# Swaps in a minibinder against an anti-anti-sigma regulatory factor

The target is an anti-anti-sigma regulatory factor.

Target sequence: MIVHHDSDNDCLTLQLGERFDFSIHREFHDACLRDGVARSYVIDFSEVNSMDSSALGMLLLLREHAGADKADIRIVNAGAELRGTLRVAGFDKLFVLH

Starting binder: MKDDDKFDEKHIFKKMMKAFIKLIKKVAENGNKKAAKKLFQEAIQFAKEFGDEFGWEDIDDDLLEEFEKFFKAFD

Computed backbone of the complex, before any changes:
């Protein structure tokens, strides 16, 4: 997982690897849950081949950390199947799906 | 080394499960039963994966009770 912080806009970009699953939970926590809150987040799914139930949980934790209803979190580059999974789970109402 | 004051997989698991339960309640209250059922299935799958990796004996009885209460809401 690659993390970029745009200090000018206070935007934290997480470029996920091929697997978005519980094996990366420490990396994810350390990158975006441990410390302060960014103004906005971009979660880049371009390399993601597989996602499990813990990935959904990690995204929910990020949203709560970022201020819940005030959170500005964008999910970008997700393939059609992953977008479908997110939409069935109701995440299109919690996150901006691009 | 002691890391219980900064990071703990049990703590993260509990937070993730509570976040699932909060979302499932909200989605169910909005009348979207299909999404609520899907989210409940995902939460159960996560609990199984966590138990397989970290042992079920580490699962809090209070959390299991929350699951059972919520599961009955979908019968």
């Amino acid at each position: 997982m690659i993390v970029h912080h745009d200090s000018d806009n206070d935007c934290l970009t997480l470029q996920l690897g091929e697997r978005f699953d519980f094996s990366i939970h420490r990396e994810f926590h350390d990158a975006c849950l441990r410390d302060g809150v960014a103004r906005s987040y971009v979660i880049d799914f371009s390399e993601v081949n597989s996602m499990d139930s813990s990935a959904l949980g990690m995204l929910l934790l990020l949203r709560e950390h970022a201020g819940a209803d005030k959170a500005d979190i964008r999910i970008v580059n997700a393939g059609a199947e992953l977008r479908g999974t997110l939409r069935v789970a109701g995440f299109d109402k919690l996150f901006v799906l691009h | 080394m002691k890391d219980d004051d900064k990071f703990d997989e049990k703590h993260i698991f509990k937070k993730m499960m509570k976040a699932f339960i909060k979302l499932i309640k909200k989605v169910a209250e909005n009348g979207n039963k299909k999404a609520a059922k899907k989210l409940f299935q995902e939460a159960i799958q996560f609990a199984k994966e966590f138990g397989d990796e970290f042992g079920w004996e580490d699962i809090d009885d209070d959390l299991l009770e929350e699951f059972e209460k919520f599961f009955k809401a979908f019968d």

Every structure and outcome described here is computed rather than measured.

Step 1. Q: What would you expect if M16S/A35V were applied to the starting binder? A: Expect weaker binding, and no reliable model of the complex. Binder M16, on helix 1, lies against target F22, S54, G57, M58 and L61, while A35, on helix 2, only grazes target V88, A89 and G90. Serine is probably too small and polar to replace methionine, though the valine may share the blame. The starting design remains the current lead.

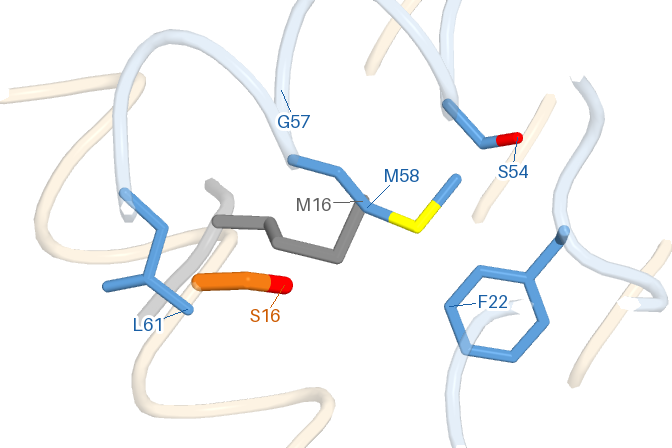
M16S beside target F22, S54, G57, M58 and L61, with the old side chain gray, the new one orange and target residues blue. Dashes in these pictures mark polar contacts in a single prediction; only those that persist from model to model count as bonds in the text.

Step 2. Q: Should F54K be considered a downgrade from the current lead? A: Yes, a predicted downgrade, and it is dropped. Binder F54, on helix 2, rests against target F22, and with lysine there the binder has no dependable placement. A flexible, charged side chain is plausibly a poor substitute for a ring beside this aromatic residue.

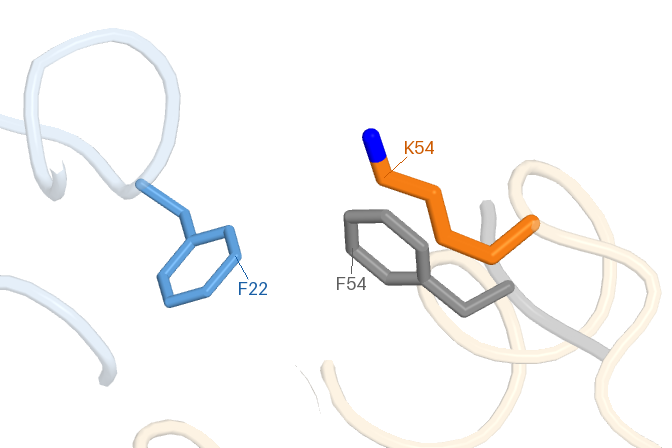
F54K next to target F22.

Step 3. Q: If F7E/A47I/E49D were the only difference from the current lead, would binding remain the same? A: Yes, predicted binding is about the same, so the lead stands. Binder position 7 loses its contact with target H29, and position 47 makes no lasting contact either way. Binder E49 sits near the like charge of target D52, whereas the shorter D49 just brushes target S53. These changes may be minor, or they may cancel.

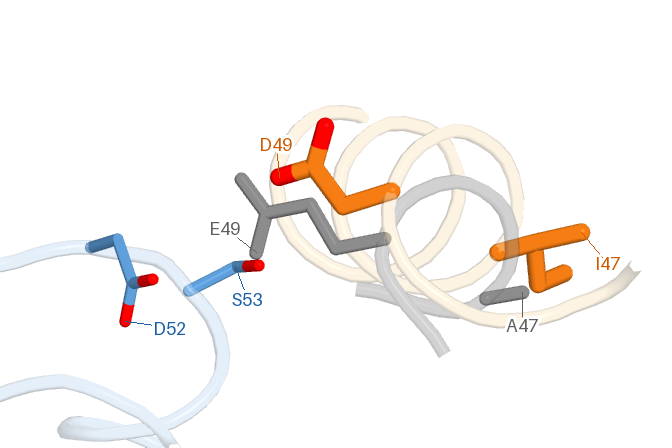
E49D and A47I, shown with target D52 and S53.

Step 4. Q: Could you check whether E9T/L39Q/F46Y gives the target a stronger partner than the current lead? A: No, a weaker one is predicted, and the swaps are discarded. In the lead, binder E9 touches target H25 and forms a salt bridge with R26, binder L39 meets target A89, and binder F46 covers target F22 and S54. The variant cannot be placed with confidence. Removing the charge or making either hydrophobic contact more polar could be responsible.

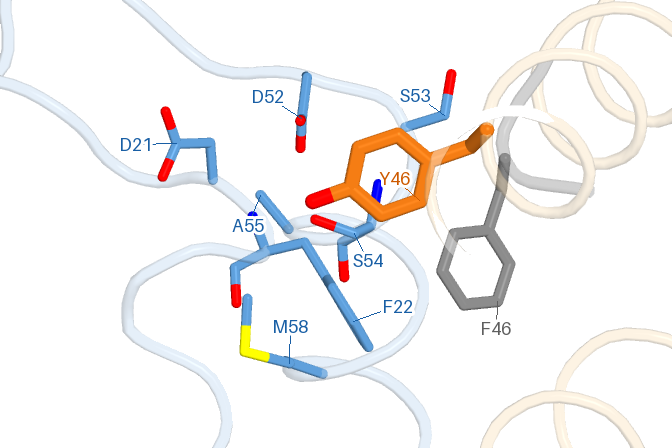
F46Y laid onto the earlier design's pose, with target D21, F22, D52, S53, S54, A55 and M58.

Step 5. Q: What's the likely effect of K38F/F50Y? A: A predicted gain in binding, and this becomes the current lead. On helix 2, binder K38 touches only target V88, but F38 spreads over T85, V88 and A89. Binder Y50 keeps the contact with target F22, while binder E9 loses its salt bridge to target R26. A ring probably suits the largely nonpolar patch better than lysine, though neither swap is tested alone.

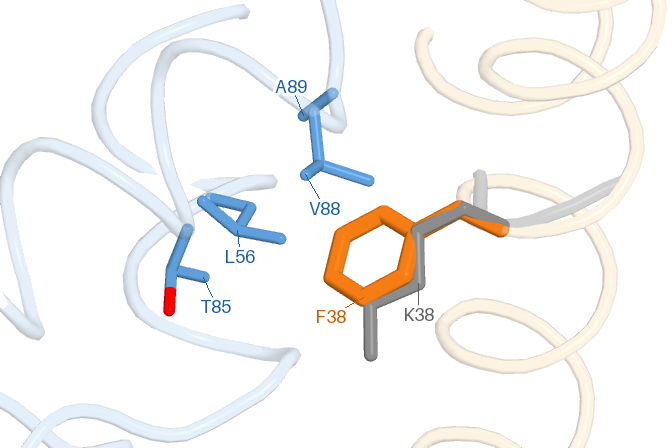
K38F with target L56, T85, V88 and A89.

Step 6. Q: Is this a worse binder after I24V/F46L than the current lead? A: No, it is predicted to bind about the same, and the lead is unchanged. Binder position 24 stays off the interface. Leucine at 46 keeps target S54 but gives up target F22 and a backbone hydrogen bond to S53. Binder E42 gains a hydrogen bond to that same serine, which may compensate.

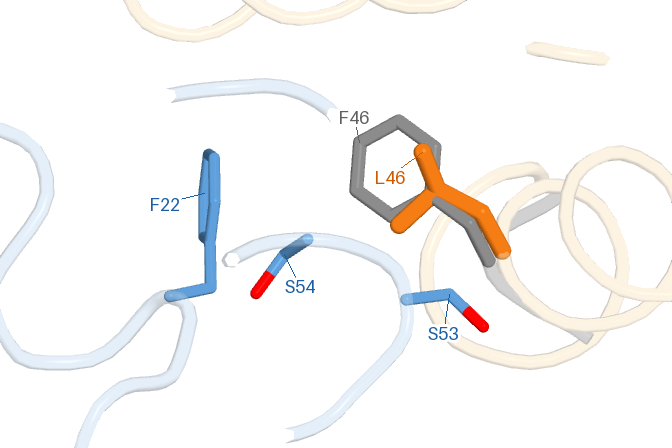
F46L beside target F22, S53 and S54.

Step 7. Q: What would you expect if E9S/H11E/E29K were applied to helix 1? A: Expect stronger binding; all three swaps are carried forward. Binder S9 touches and hydrogen-bonds to target H25 just as E9 does, and binder positions 11 and 29 have no persistent contact before or after. Binder I12 newly settles against target H29. The helix may sit more snugly, but the contacts do not reveal which swap helps.

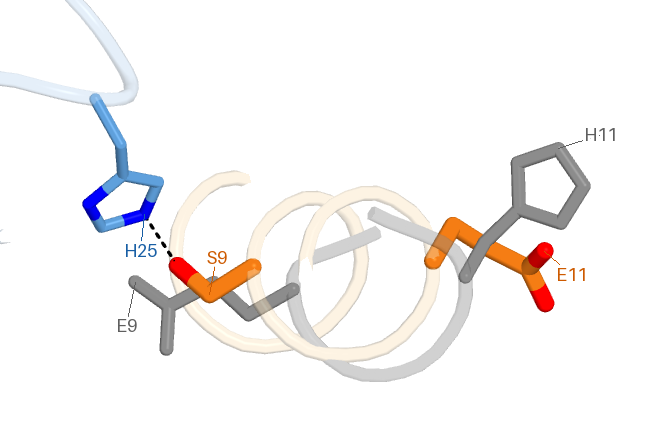
E9S and H11E, shown with target H25.

Step 8. Q: Should M16Y/F20Q/A35L count as a downgrade from the current lead? A: Yes, a large predicted downgrade, and it is rejected. Binder M16 and F20 together cover target G57 and its neighbours, including L56, M58 and L61, while binder A35 skims target V88 to G90. No trustworthy bound structure emerges for the variant. Tyrosine or leucine may crowd the interface, and glutamine may cover it less well than phenylalanine.

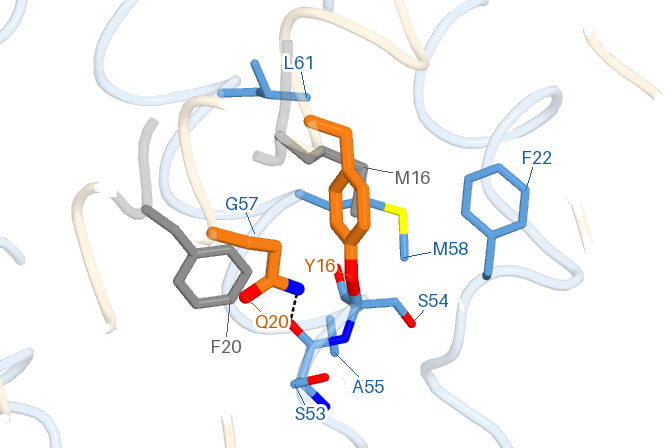
M16Y and F20Q with target F22, S53, S54, A55, G57, M58 and L61.

Step 9. Q: If S9T/M16F/F54M were the only difference from the current lead, would binding hold steady? A: No, it is predicted to decrease, so the lead stays. Binder T9 trades its hydrogen bond with target H25 for contact with F22, binder M54 lets go of target F22, and binder I12 leaves target H29. Binder F16 reaches the same residues as methionine, though a rigid ring may fit them differently. Any of these changes could contribute.

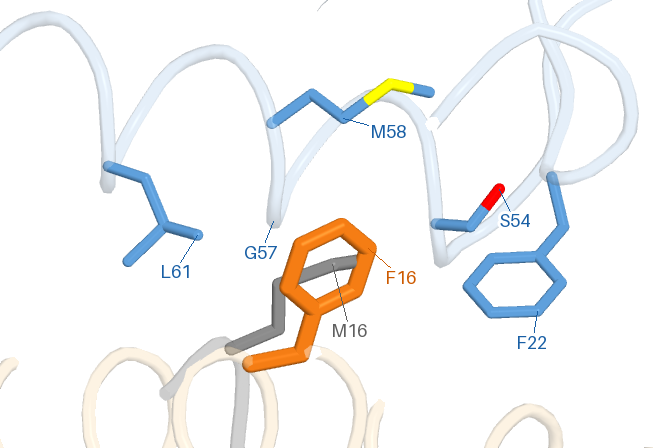
M16F among target F22, S54, G57, M58 and L61.

Step 10. Q: Does L23N/F38I/E42L give the target a stronger partner than the current lead? A: Yes, a stronger partner is predicted, and it takes over as lead. Binder N23 keeps leucine's contacts with target L60 and L94 and adds hydrogen bonds to R63 and E64. Binder I38 holds target V88 and A89 but not T85, and binder L42 still meets target S53 and L56. Binder A19, K22 and Q45 gain contacts with target L61, E64 and S53, respectively. An amide seems suited to the polar rim of the leucine patch, but the credit cannot be divided among the swaps.

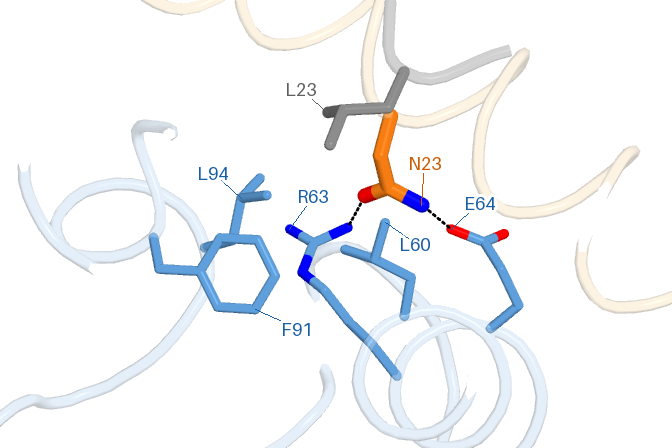
L23N with target L60, R63, E64, F91 and L94.

Step 11. Q: What's the likely effect of V27N/A35K/F54Y? A: No real change is predicted, and the swaps are not kept. Binder position 27 loses target L94, as does binder N23, which also sheds its hydrogen bonds to target R63 and E64. Binder K35 reaches target G90 but approaches the like charge of K93, while binder Y54 keeps a ring on target F22. The contacts do not explain why the losses cost so little.

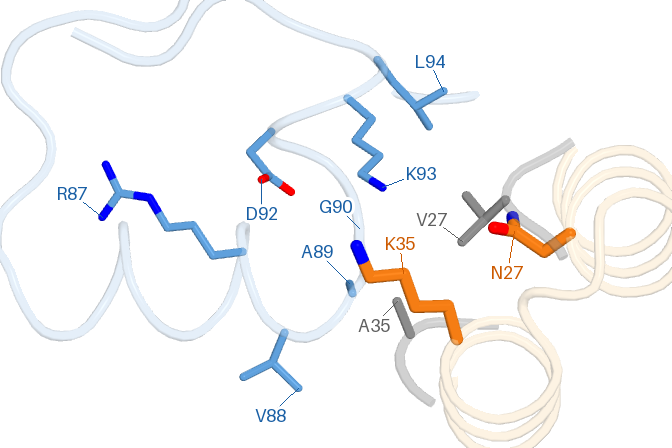
A35K and V27N with target R87, V88, A89, G90, D92, K93 and L94.

Step 12. Q: Is the binder worse after F20Y than the current lead is? A: No, its computed binding is about the same, and F20 stays. Tyrosine keeps the contacts with target L56, G57 and L60 and adds a hydrogen bond to the backbone of S53, while binder I12 picks up target H25. The new bond may only repay the cost of taking a hydroxyl out of water.

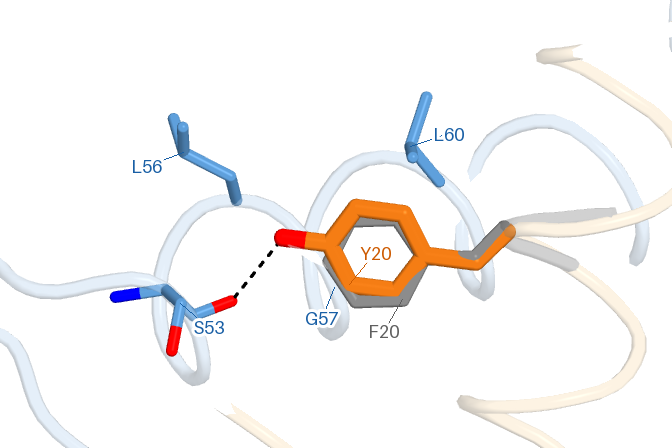
F20Y beside target S53, L56, G57 and L60.

Step 13. Q: What would you expect if M16F/E49Q/Y50F were applied to the current lead? A: Expect much weaker binding; the variant has no convincing placement and is set aside. In the lead, binder Y50 touches target F22 and S54 and hydrogen-bonds to D52, which a phenylalanine side chain cannot do. E49Q removes a charge near that aspartate, which should be harmless. The missing hydroxyl and the stiff ring replacing the widely connected binder M16 are the likelier causes.

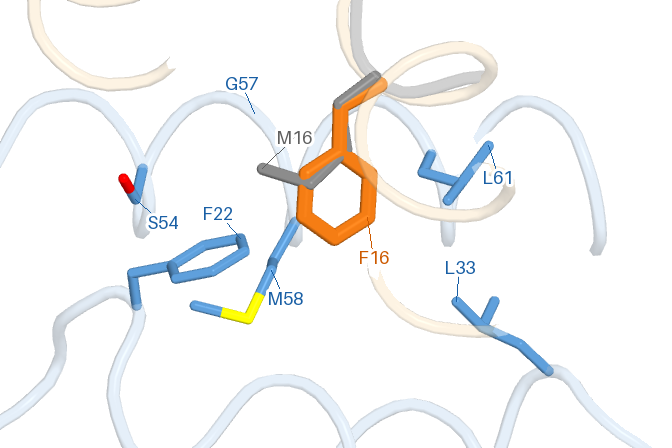
M16F with target F22, L33, S54, G57, M58 and L61.

Step 14. Q: Should the S9Q variant be considered a downgrade from the current lead? A: Yes, a predicted downgrade, so serine is retained. Glutamine still touches and hydrogen-bonds to target H25, but over on helix 2, binder L42 loses its packing against target S53 and binder F46 parts from target F22. Accommodating the longer side chain perhaps shifts the whole binder.

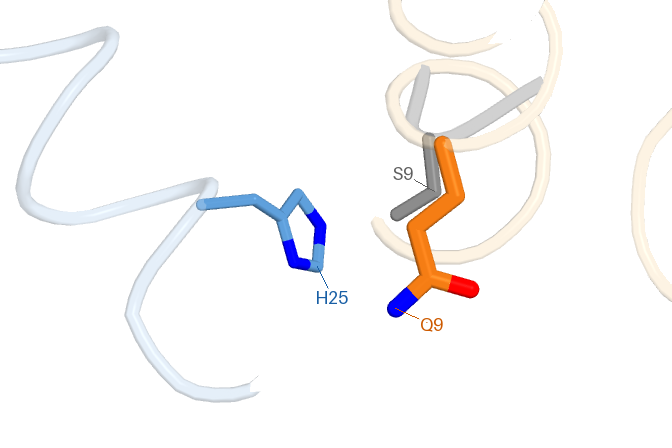
S9Q next to target H25.

Step 15. Q: If D5E/I12H/L39Q were the only difference from the current lead, would binding remain the same? A: No, it is predicted to fall sharply, and the lead stands. Binder position 5 stays clear of the target, while position 12 moves from target H29 to F22 and H25. Binder Q39 hydrogen-bonds to the backbone of target A89 in place of leucine's packing against A89 and F91. Binder M16 also loses target L61, and binder N23 its bond to target R63. Replacing two hydrophobic residues with polar ones probably loosens the fit.

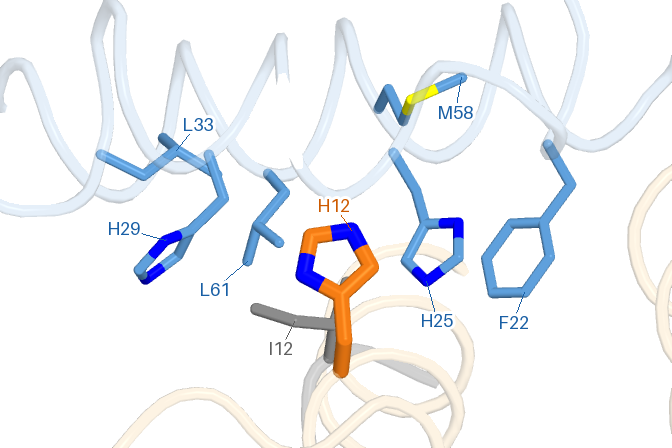
I12H with target F22, H25, H29, L33, M58 and L61.

Step 16. Q: Could you check whether K15V/F46H gives the target a stronger partner? A: No, a far weaker one is predicted, with no reliable bound arrangement, and it is dropped. In the current lead, binder K15 lies along target L61, and binder F46 contacts target F22, S53 and S54, with a backbone hydrogen bond to S53. Since leucine is tolerated at 46 in step 6, histidine's polarity may be the trouble, or valine may be too short to replace lysine.

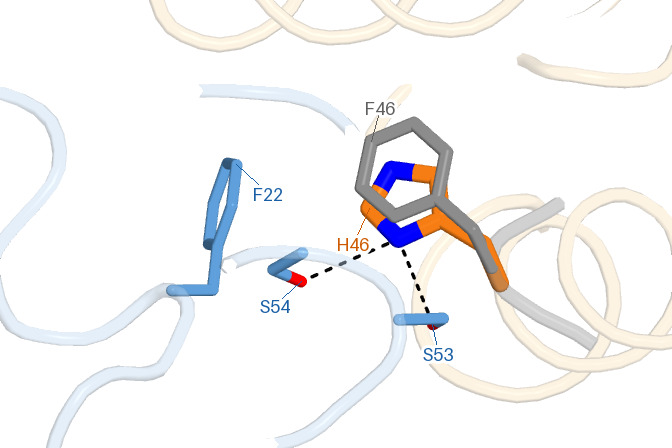
F46H beside target F22, S53 and S54.

Step 17. Q: What's the likely effect of L42H? A: A gain in predicted binding, which makes this the current lead. On helix 2, histidine keeps leucine's contacts with target S53 and L56 and adds a hydrogen bond to S53. Binder A35 and L39 gain target A89 and L60, respectively, though binder F46 loses its backbone bond to target S53. A ring that can both pack and hydrogen-bond appears to suit a site shared by a serine and a leucine.

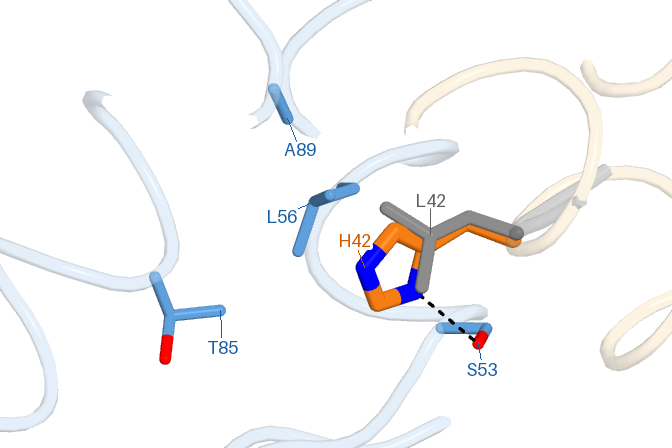
L42H with target S53, L56, T85 and A89.

Step 18. Q: Is this a worse binder after D4Y/A19R/Y50H than the current lead? A: Yes, it is predicted to bind worse and is not adopted. Binder R19 keeps target L60 and L61 and forms a salt bridge with E64, but binder K22 and N23 lose that glutamate, and N23 also loses target R63. Binder H50 stays on target F22 without the bond to D52, and position 4 loses a faint touch on target R26. These losses apparently outweigh the bridge and new contacts from binder L39 and H42 to target F91 and S53.

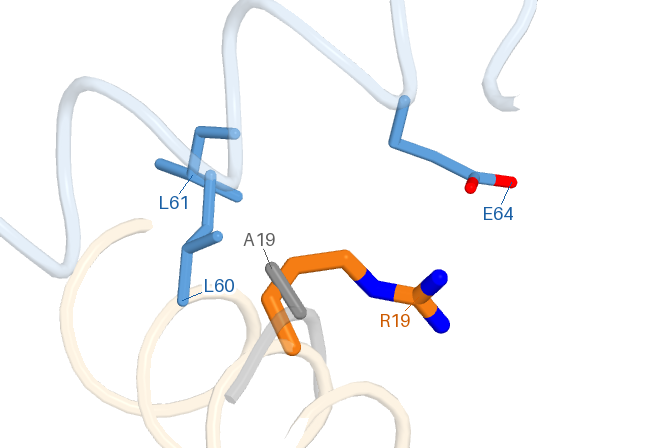
A19R beside target L60, L61 and E64.

Step 19. Q: What would you expect if K22R/H42E were applied to the current lead? A: Expect weaker binding; neither swap is kept. Binder R22 adds a salt bridge to its contact with target E64. Binder E42 still meets target S53 and L56 but lacks histidine's hydrogen bond, although binder F46 regains its backbone bond to target S53. Given step 17, losing the histidine is the more plausible cause.

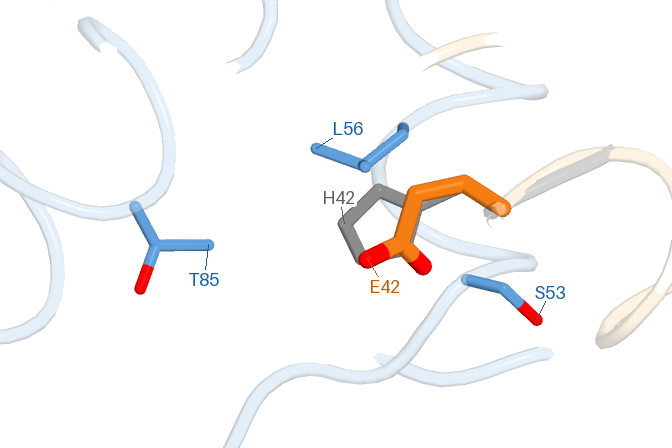
H42E with target S53, L56 and T85.

The best design overall comes from step 17 and is predicted to bind far better than the start. It carries E9S/H11E/L23N/E29K/K38I/E42H/F50Y.

Final binder: MKDDDKFDSKEIFKKMMKAFIKNIKKVAKNGNKKAAKILFQHAIQFAKEYGDEFGWEDIDDDLLEEFEKFFKAFD

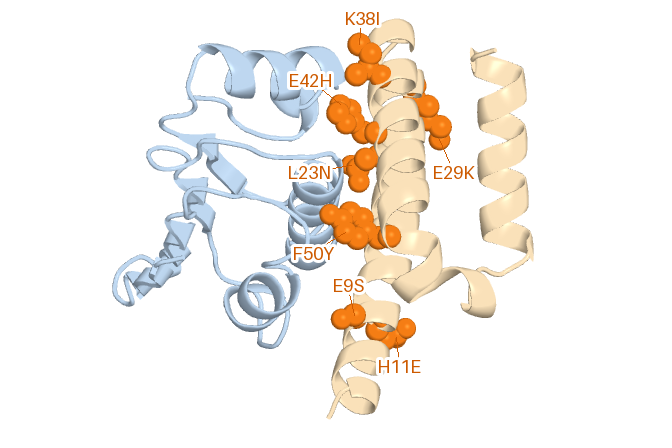
The final complex, with the target pale blue, the binder pale orange and side chains that differ from the start as orange spheres.

The predictions favor a hydrophobic core against target F22 and the helix spanning S53 to L61. On binder helix 1, that means flexible methionine at 16 and an aromatic ring at 20, flanked by I12 and a small A19. On helix 2, it means a nonpolar residue at 46, rings at 50 and 54 around target F22, leucine at 39, and a hydrophobic side chain at 38 against target V88 and A89.

Around that core, they favor side chains that pack and hydrogen-bond at once: binder S9 with target H25, binder N23 with target R63 and E64, binder Y50 with target D52, and binder H42 with target S53. Only the histidine's gain is shown by introducing it alone.

They disfavor lysine at binder position 54 and glutamine at 9. Every variant that replaces binder M16, or puts a more polar residue at 39 or 46, also fares worse, although those swaps always come with others. Avoid seeking a salt bridge to target E64 at the expense of existing hydrogen bonds, since both variants that make this trade lose predicted binding.